Minibinder variants against a thioesterase domain-containing protein

The target is a thioesterase domain-containing protein, and the sequence used here may be a single domain of it. Its binding site consists of an exposed β-strand, the helices beside it and several surrounding loops. The binder, a 76-residue miniprotein, pairs its first strand with that target strand through backbone hydrogen bonds.

Target sequence: MPMRWGDMDAYGHINNVEIVRMLEEARIAAFGPPAGAGLPGIDPHVSLFNDVPQGTMALVVDHRIRYVKTLEYRNVPAAVQVWVGAVKGASFDIHYLVQDPVTGDDCVKASSHLAFVDEATGRVLRLTPEQKQLLEPFQERKEH

Starting binder: HHHHKRRFRIIVIIQQLPPVIDENGEELIVYQVTGYLIDEETGEIEESATFLAYYDAKTGERLRSEPKGSYRRKHQ

Modelled complex:
Amino acid sequence: MPMRWGDMDAYGHINNVEIVRMLEEARIAAFGPPAGAGLPGIDPHVSLFNDVPQGTMALVVDHRIRYVKTLEYRNVPAAVQVWVGAVKGASFDIHYLVQDPVTGDDCVKASSHLAFVDEATGRVLRLTPEQKQLLEPFQERKEH
Amino acid sequence: HHHHKRRFRIIVIIQQLPPVIDENGEELIVYQVTGYLIDEETGEIEESATFLAYYDAKTGERLRSEPKGSYRRKHQ
């Protein structure tokens, strides 16, 4: 019997730990592993992390996860939508959406706030114009 | 004449495969990860952006597929 994503909990639902791993794997698939993490990875759609200067670390400042509905086990692959939110001078947001593959209902909405830091000094580095250009095609539409 | 700037959403499909046996004879649970882009305006798939990778489900380590359908860690 195929399993969707990790172990089910006692109620046949995908537990929160496995959801966090799912989101992390989706971010890595989309943008590559963080610099200094050392995973030669998939060829990401956006090579943001692969092209940082030596001595740069990616810092995940925080994660926000909203469990809107229980994600049921459905014997189909999980799909994670990934896009870019706000891009600031020294940080940016990545957004995630997981929908029930049968009903289409939103189940998990999440975001990650990321920055680059100079490993030696601990200072947050500004995003370069090239980094901002890599993110632009994936940014959500501006409201105004 | 202006070119439209297209916006995309990345869709990452994660599927846990049936267990296989690694190079050390141990059971290995593999995630198959594929991805594609959807054009935000048209909803159409951007086929040139499709990719495929395999991961150890427990460690997150990227695996290399072998010709006989087995998987190998990056260590030799």
């Amino acid at each position: 019997m195929p399993m969707r994503w990790g172990d089910m909990d006692a109620y046949g639902h995908i537990n929160n730990v496995e959801i966090v791993r799912m989101l992390e794997e989706a971010r890595i698939a989309a943008f590559g592993p963080p610099a200094g993490a050392g995973l030669p990875g998939i060829d990401p759609h956006v090579s943001l992390f692969n092209d940082v200067p030596q001595g740069t670390m990616a810092l995940v400042v925080d994660h926000r996860i909203r469990y809107v509905k229980t994600l049921e086990y459905r014997n189909v692959p999980a799909a994670v939508q990934v896009w870019v939110g706000a891009v600031k001078g020294a940080s940016f947001d990545i957004h995630y959406l997981v929908q029930d593959p049968v009903t289409g209902d939103d189940c998990v909405k999440a975001s990650s706030h990321l920055a680059f830091v100079d490993e030696a000094t601990g200072r947050v580095l500004r995003l370069t114009p090239e980094q901002k250009q890599l993110l632009e095609p994936f940014q959500e539409r501006k409201e105004h | 004449h202006h070119h439209h700037k297209r916006r995309f959403r990345i869709i990452v499909i994660i599927q846990q495969l049936p267990p296989v046996i690694d190079e050390n004879g141990e059971e290995l649970i593999v995630y198959q990860v594929t991805g594609y882009l959807i054009d935000e305006e048209t909803g159409e798939i951007e086929e040139s952006a499709t990719f495929l990778a395999y991961y150890d489900a427990k460690t997150g380590e990227r695996l290399r597929s072998e010709p006989k359908g087995s998987y190998r860690r990056k260590h030799q």

All structures and effects described here come from computation, not from experiment. Each mutant is made from and compared with the reference, meaning the best design so far, which at first is the starting binder. Changes are always in the binder.

1. Leucine in place of Ile13, lysine in place of Gln16 and isoleucine in place of Leu37 are together predicted to destabilize the complex. In the reference, Ile13 lies against target Pro77 and Ala79, Gln16 hydrogen-bonds to the backbone of target Gly6, and Leu37, on the third strand, meets target His45 and Phe138. The mutant cannot be placed reliably on the target, so its contacts offer no explanation and no single change can be blamed.

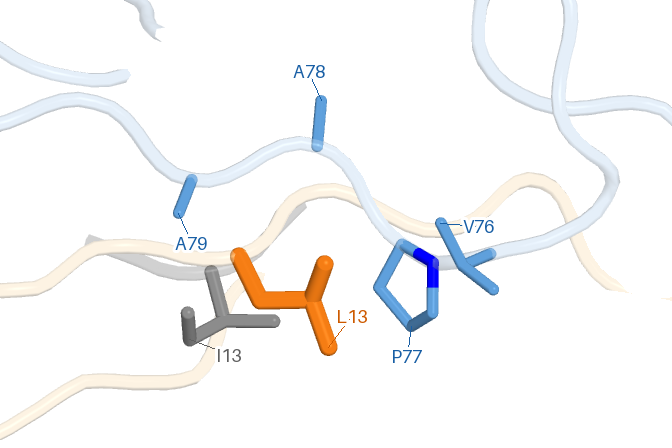
Leucine (orange) in place of Ile13 (gray), laid onto the earlier design's pose, with target Val76 to Ala79 in blue. Only one of the repeated predictions is pictured each time, with dashes for its possible hydrogen bonds; a bond that most other predictions lack is treated as absent in the text.

2. Threonine in place of Ile10 is expected to hurt. This first-strand isoleucine sits among target Ala30, His45, Val82 and Phe138. Threonine keeps the backbone pairing with Val82 and adds a hydrogen bond to His45, but no longer packs against Val82 or Phe138. The likely cost is a hydroxyl group in a largely nonpolar pocket.

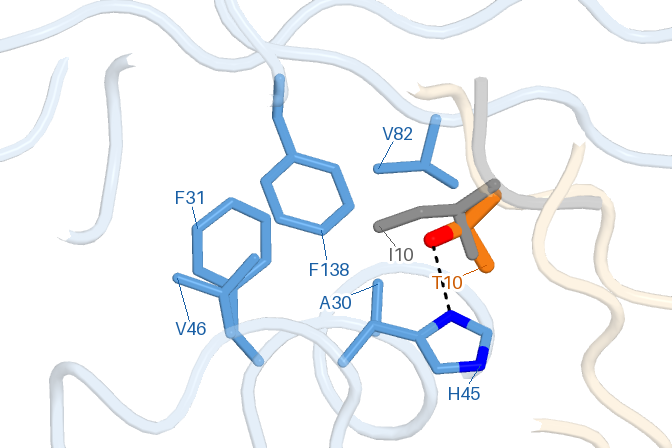
Threonine in place of Ile10, among target Ala30, His45, Val82 and Phe138.

3. A mutant with asparagine in place of Arg7, arginine in place of Ile13 and threonine in place of Leu37 underperforms in silico. It replaces a loop side chain that hydrogen-bonds to the backbone of target Gln139 and makes two nonpolar contact residues polar. Any of these could matter, but with no dependable model of the complex the cause stays open.

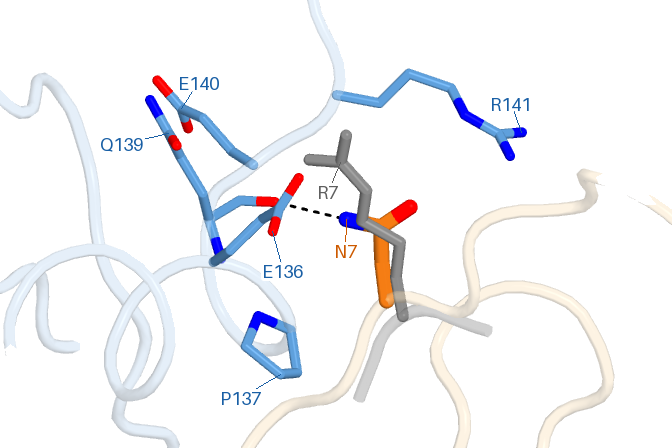
Asparagine in place of Arg7, near target Pro137, Gln139 and Arg141.

4. Valine in place of Ile10 makes no appreciable predicted difference, and isoleucine stays. Valine still reaches target Ala30, His45 and Phe138, though it loses side-chain contact with target Val82. Threonine has nearly the same shape and also loses that contact, so its poorer result probably reflects polarity more than size.

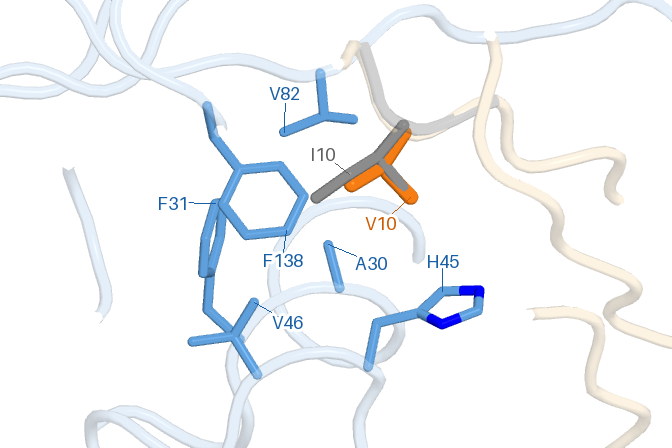
Valine in place of Ile10, with target Ala30, His45, Val82 and Phe138.

5. With methionine in place of Gln16, the binder performs about as well as the reference in silico. The hydrogen bond to the backbone of target Gly6 gives way to glancing contact with target Gly6 and Tyr73. That bond, at the end of the binder's first strand, appears to contribute little.

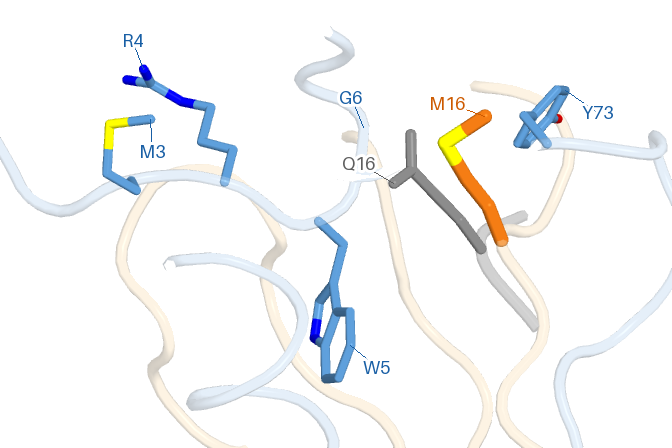
Methionine in place of Gln16, near target Trp5, Gly6 and Tyr73.

6. Lysine in place of Gln16 is expected neither to help nor to hurt. It finds no lasting partner on the target, which again suggests that the glutamine's hydrogen bond is dispensable. The setback in mutant 1 therefore probably comes from its other changes or from the combination.

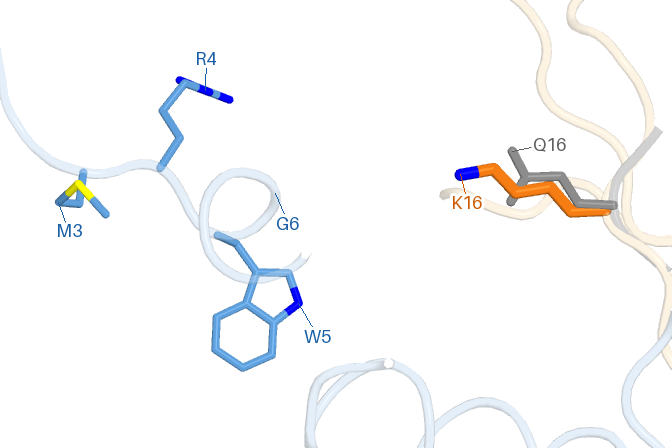
Lysine in place of Gln16, beside target Met3 to Gly6.

7. Leucine in place of Arg62 is predicted to stabilize the complex, and this mutant becomes the reference. The arginine, in a binder loop, rests on target Gly41 and hydrogen-bonds to its backbone. Leucine gives up that bond but touches both Gly41 and target Ile42. In this pose, nonpolar contact with the target loop seems worth more than a hydrogen bond for which water can compete.

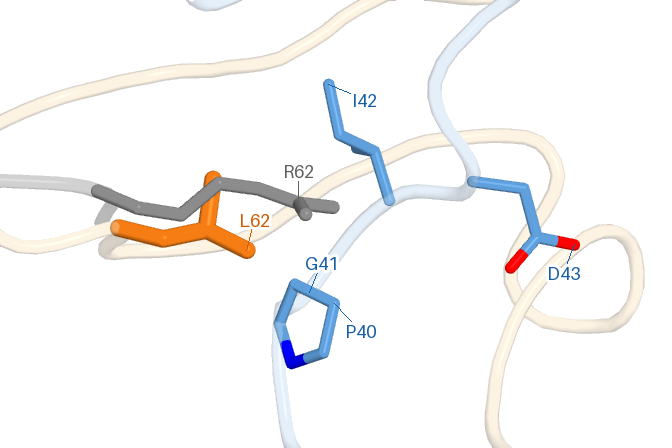
Leucine in place of Arg62, by the target loop from Pro40 to Asp43.

8. Asparagine in place of Lys5 leaves predicted stability about where it is. The lysine, in the loop before the first strand, forms a salt bridge with target Glu136, whereas asparagine only brushes target Arg141. Ion pairs on a protein's surface often add little net stability, which may be the case here.

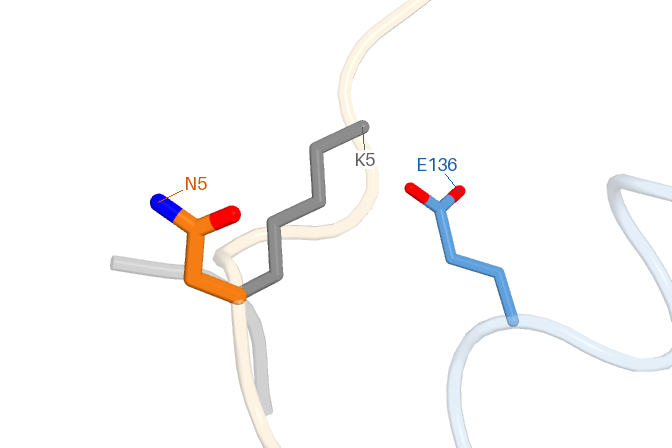
Asparagine in place of Lys5, with target Glu136.

9. The mutant with isoleucine in place of Ala49 outperforms the reference in silico by a wide margin and replaces it. Alanine, on the fourth strand, offers just a backbone hydrogen bond to target His45. Isoleucine fits against target Ala29, Ile42 and His45, plausibly filling a nonpolar gap between helix and loop. The binder also shifts: its Phe8 gains contact with target Pro137, its Tyr31 meets target Arg21, and its Arg9 and Ile11 stop packing against target Gln81. The gain may come from this new seating as well as from the side chain itself.

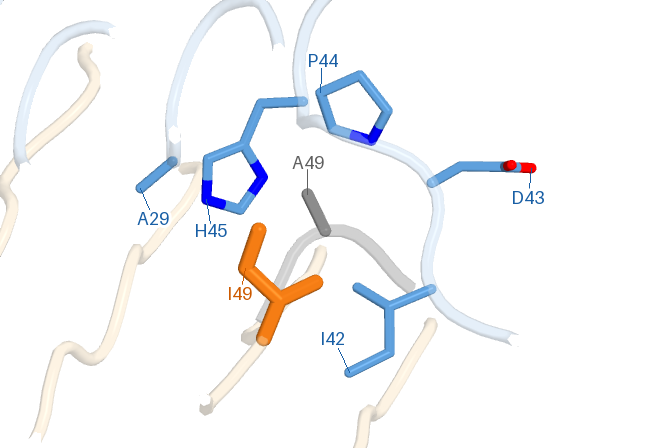
Isoleucine in place of Ala49, with the old binder laid onto the new pose, near target Ala29, Ile42 and His45.

10. Leucine in place of Ile13, lysine in place of Gln16 and arginine in place of Leu62 are together expected to help, and all three are carried forward. Leu13 keeps the contacts with target Pro77 and Ala79. Where Gln16 only skims target Gly6, Lys16 forms a salt bridge with target Asp7. Leu62 makes only slight contact with target Glu25 in the shifted pose, while the restored arginine pairs with its charge and lies against target Ile28. The new salt bridges are a plausible cause, although no change is tested alone in this pose. Comparison with mutants 6 and 7 suggests that a side chain's value depends on which partners the pose puts within reach.

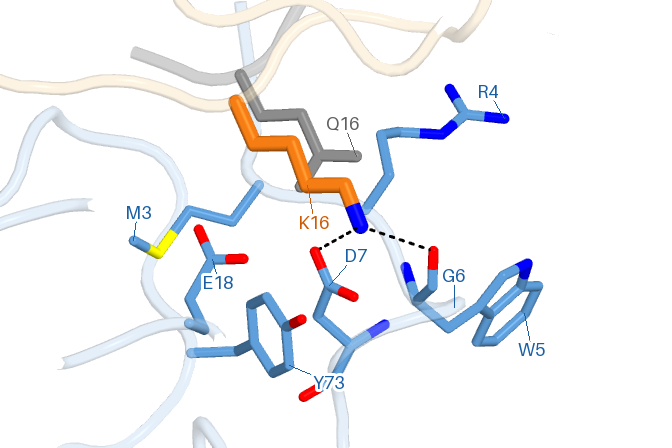
Lysine in place of Gln16, with target Gly6, Asp7, Glu18 and Tyr73.

11. Combining histidine in place of Leu37, lysine in place of Glu47 and methionine in place of Ile49 is predicted to destabilize the complex. All three positions border target His45. His37 keeps leucine's partners but is more polar. Lys47 trades a hydrogen bond to His45 for one to the backbone of target Pro44, and Met49 leaves His45 for target Asp43 and Pro44. A poorer fit around the target histidine may be responsible, but the changes cannot be separated.

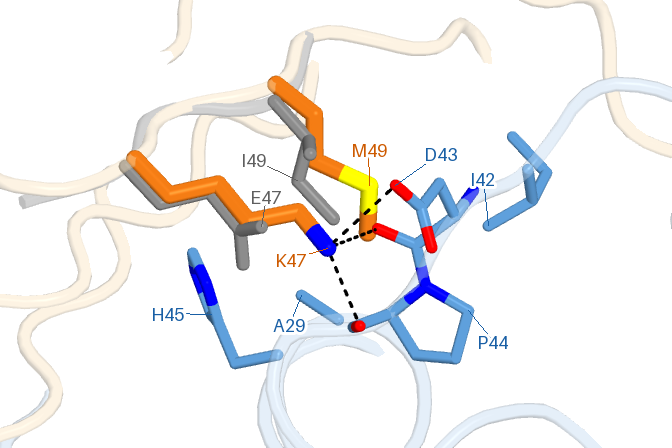
Methionine in place of Ile49 and lysine in place of Glu47, by target Ala29 and Ile42 to His45.

12. With tyrosine in place of Ser48, alanine in place of Ile49 and tyrosine in place of Phe51, the binder underperforms in silico. Position 48 only grazes target His45 with either side chain. Tyr51 gains hydrogen bonds to target Glu25 and exchanges target Leu39 for Ile42, while Ala49 holds no consistent contact. Given mutant 9, losing the isoleucine is the likeliest cause, though the tyrosines may contribute.

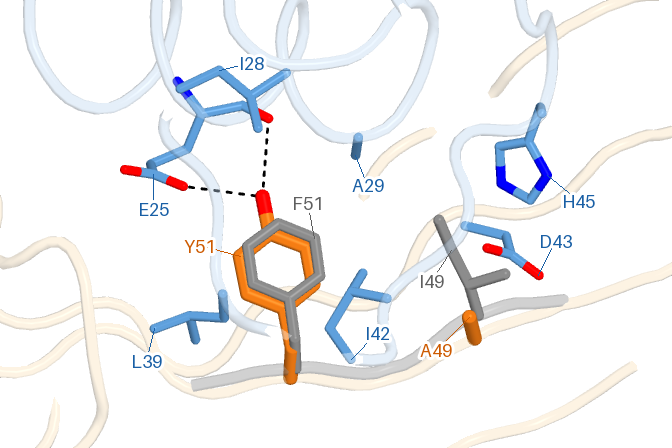
Tyrosine in place of Phe51 and alanine in place of Ile49, with target Glu25, Ala29, Leu39, Ile42 and His45.

13. Proline in place of Arg7, isoleucine in place of Leu13 and tryptophan in place of Ile14 are expected to hurt as a set. Proline loses the hydrogen bond to target Gln139, and the salt bridge from binder Glu40 to target Arg141 disappears too. Position 13 keeps its partners. Trp14 retains contact with target Met22 and extends to target Glu18 and Glu25. Either the lost polar contacts or a bulky ring among charged helix residues could account for the result.

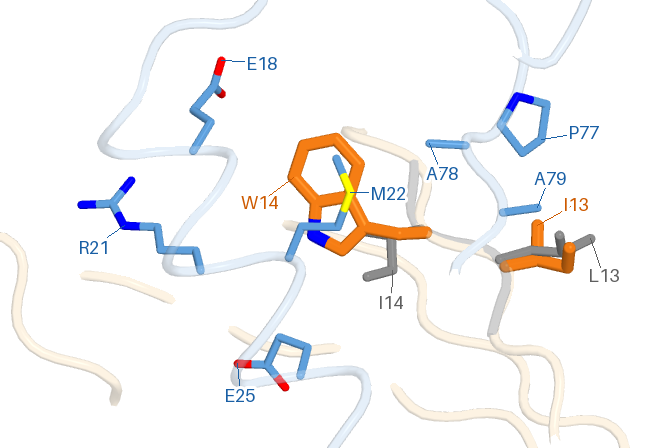
Tryptophan in place of Ile14 and isoleucine in place of Leu13, with target Glu18, Met22, Glu25 and Pro77 to Ala79.

14. Glutamine in place of Phe51 is predicted to destabilize the complex. The fourth-strand phenylalanine covers target Ala29 and Leu39, whereas glutamine turns to target Ile42 and hydrogen-bonds to the backbone of target Asp43. Binder Ile49 also loses its hold on Ala29 and Ile42. The ring thus seems both to bury nonpolar surface and to keep its neighbour seated.

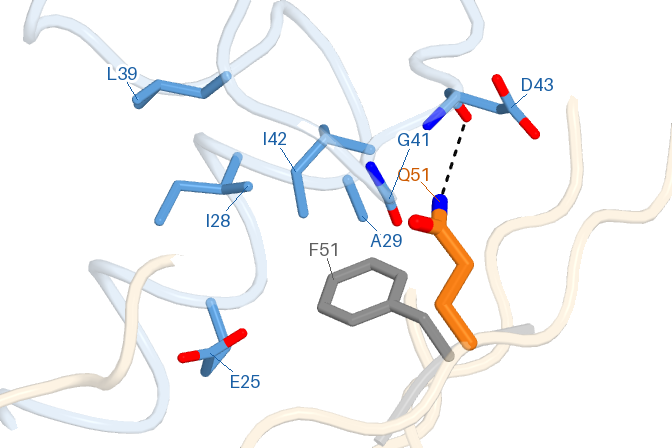
Glutamine in place of Phe51, among target Ala29, Leu39, Ile42 and Asp43.

15. A mutant carrying arginine in place of Leu17, threonine in place of Ser48 and serine in place of Ile49 underperforms in silico. Positions 17 and 48 have little contact with the target before or after. Ser49 hydrogen-bonds to target His45 but lacks the isoleucine's nonpolar contacts, and binder Ile10 no longer packs against target Val82. Position 49 is the most plausible source of the loss.

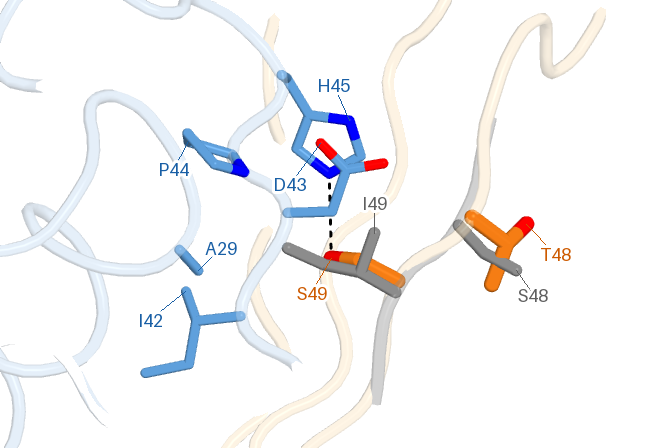
Serine in place of Ile49 and threonine in place of Ser48, near target Ala29, Ile42 and His45.

16. On its own, serine in place of Ile49 is predicted to destabilize the complex severely. Its contacts with target Ala29, Ile42 and His45 are gone, and the binder adopts a different pose. This isolated change supports the view that a large nonpolar side chain here anchors the interface. Why the same serine costs less in mutant 15 is not clear from the contacts.

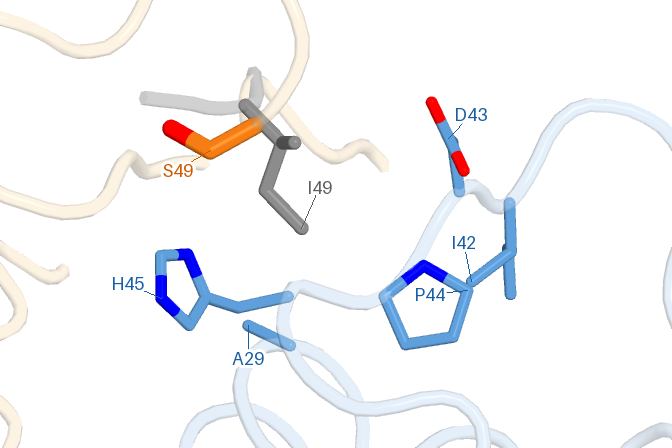
Serine in place of Ile49, with target Ala29 and Ile42 to His45.

17. Glutamate in place of Gln15 is neutral in silico and is not kept. Both side chains lean on target Pro77 from the first strand. Their shapes are similar, and the contact appears indifferent to the added charge.

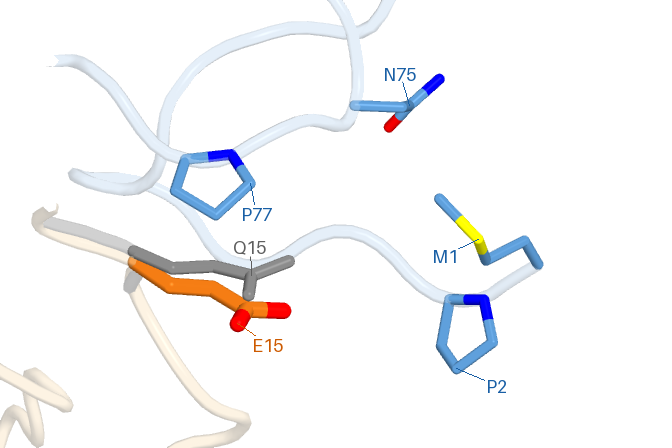
Glutamate in place of Gln15, beside target Asn75 and Pro77.

18. Leucine in place of Ile10 is expected to have little effect. It reaches the same target residues, Ala30, His45, Val82 and Phe138, and preserves the backbone pairing. As with valine, the pocket seems to accept different aliphatic shapes. The salt bridge from binder Glu40 to target Arg141 is lost without evident cost, so its loss probably does not explain the earlier setbacks.

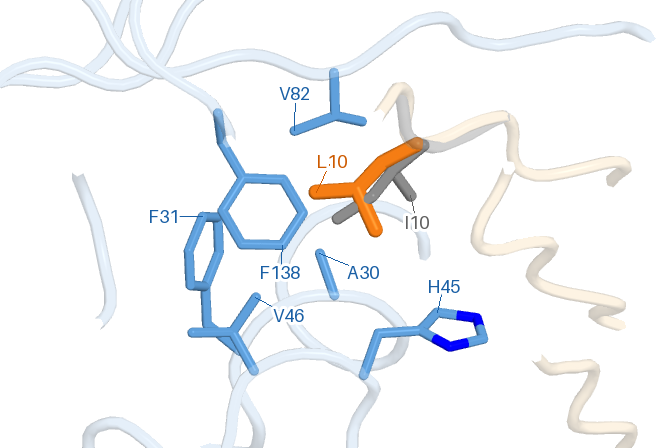
Leucine in place of Ile10, surrounded by target Ala30, His45, Val82 and Phe138.

19. Asparagine in place of Ile10, tyrosine in place of Leu17 and asparagine in place of Leu37 are jointly expected to hurt. Tyr17 has no stable target partner. Asn10 still touches target Ala30, Val82 and Phe138, and Asn37 still meets target His45 and Phe138, while binder Ile49 loses target Ile42. Polar amides in this nonpolar patch probably pay for shedding water, in line with mutant 2, although neither is tested alone.

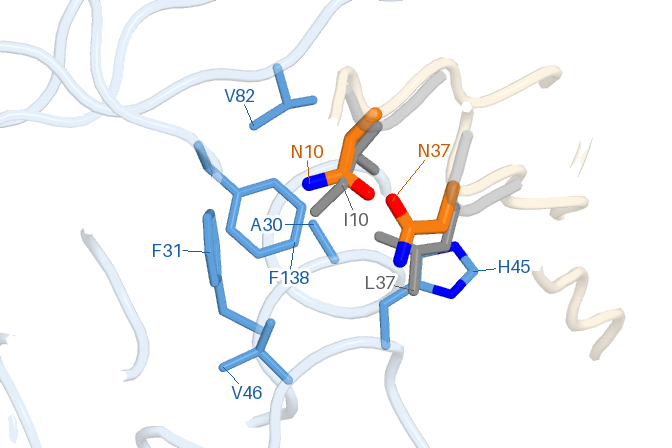
Asparagine in place of both Ile10 and Leu37, with target Ala30, His45, Val82 and Phe138.

The best design overall is mutant 10, which far outperforms the starting binder in silico and has a confidently modelled interface. It carries leucine in place of Ile13, lysine in place of Gln16 and isoleucine in place of Ala49, with position 62 back at its original arginine.

Final binder: HHHHKRRFRIIVLIQKLPPVIDENGEELIVYQVTGYLIDEETGEIEESITFLAYYDAKTGERLRSEPKGSYRRKHQ

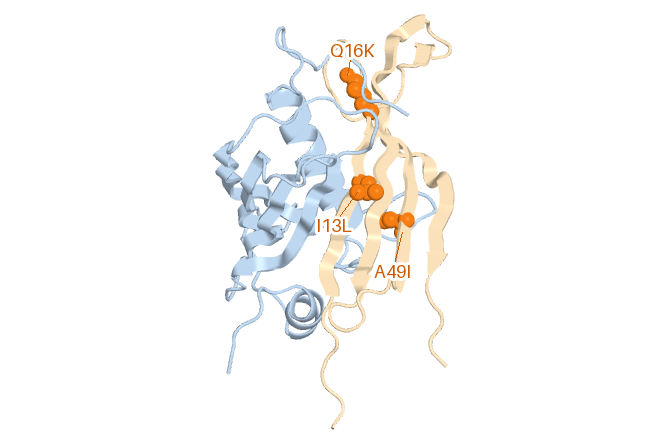
The whole final complex, with the target in pale blue, the binder in pale orange and the side chains that differ from the start as orange spheres.

For this target, the predictions favor a binder that pairs its first strand with the backbone of target Ala78, Val80 and Val82 and covers the adjacent surface with nonpolar side chains. Binder position 49 has the largest effect, with isoleucine favored against target Ala29, Ile42 and His45, supported by phenylalanine at 51. Binder position 10 is best kept aliphatic, with isoleucine, valine and leucine doing about equally well. Leucine at 37 appears to suit target His45 and Phe138, though it is only ever changed in combination.

Around that core, the best model has binder Lys16 and Arg62 facing target Asp7 and Glu25, pairings that appear only once Ile49 is present. Binder positions 5 and 15 tolerate the changes tried. The predictions disfavor small or polar residues at 49 and polar replacements such as threonine at 10 or glutamine at 51, even when these gain a hydrogen bond.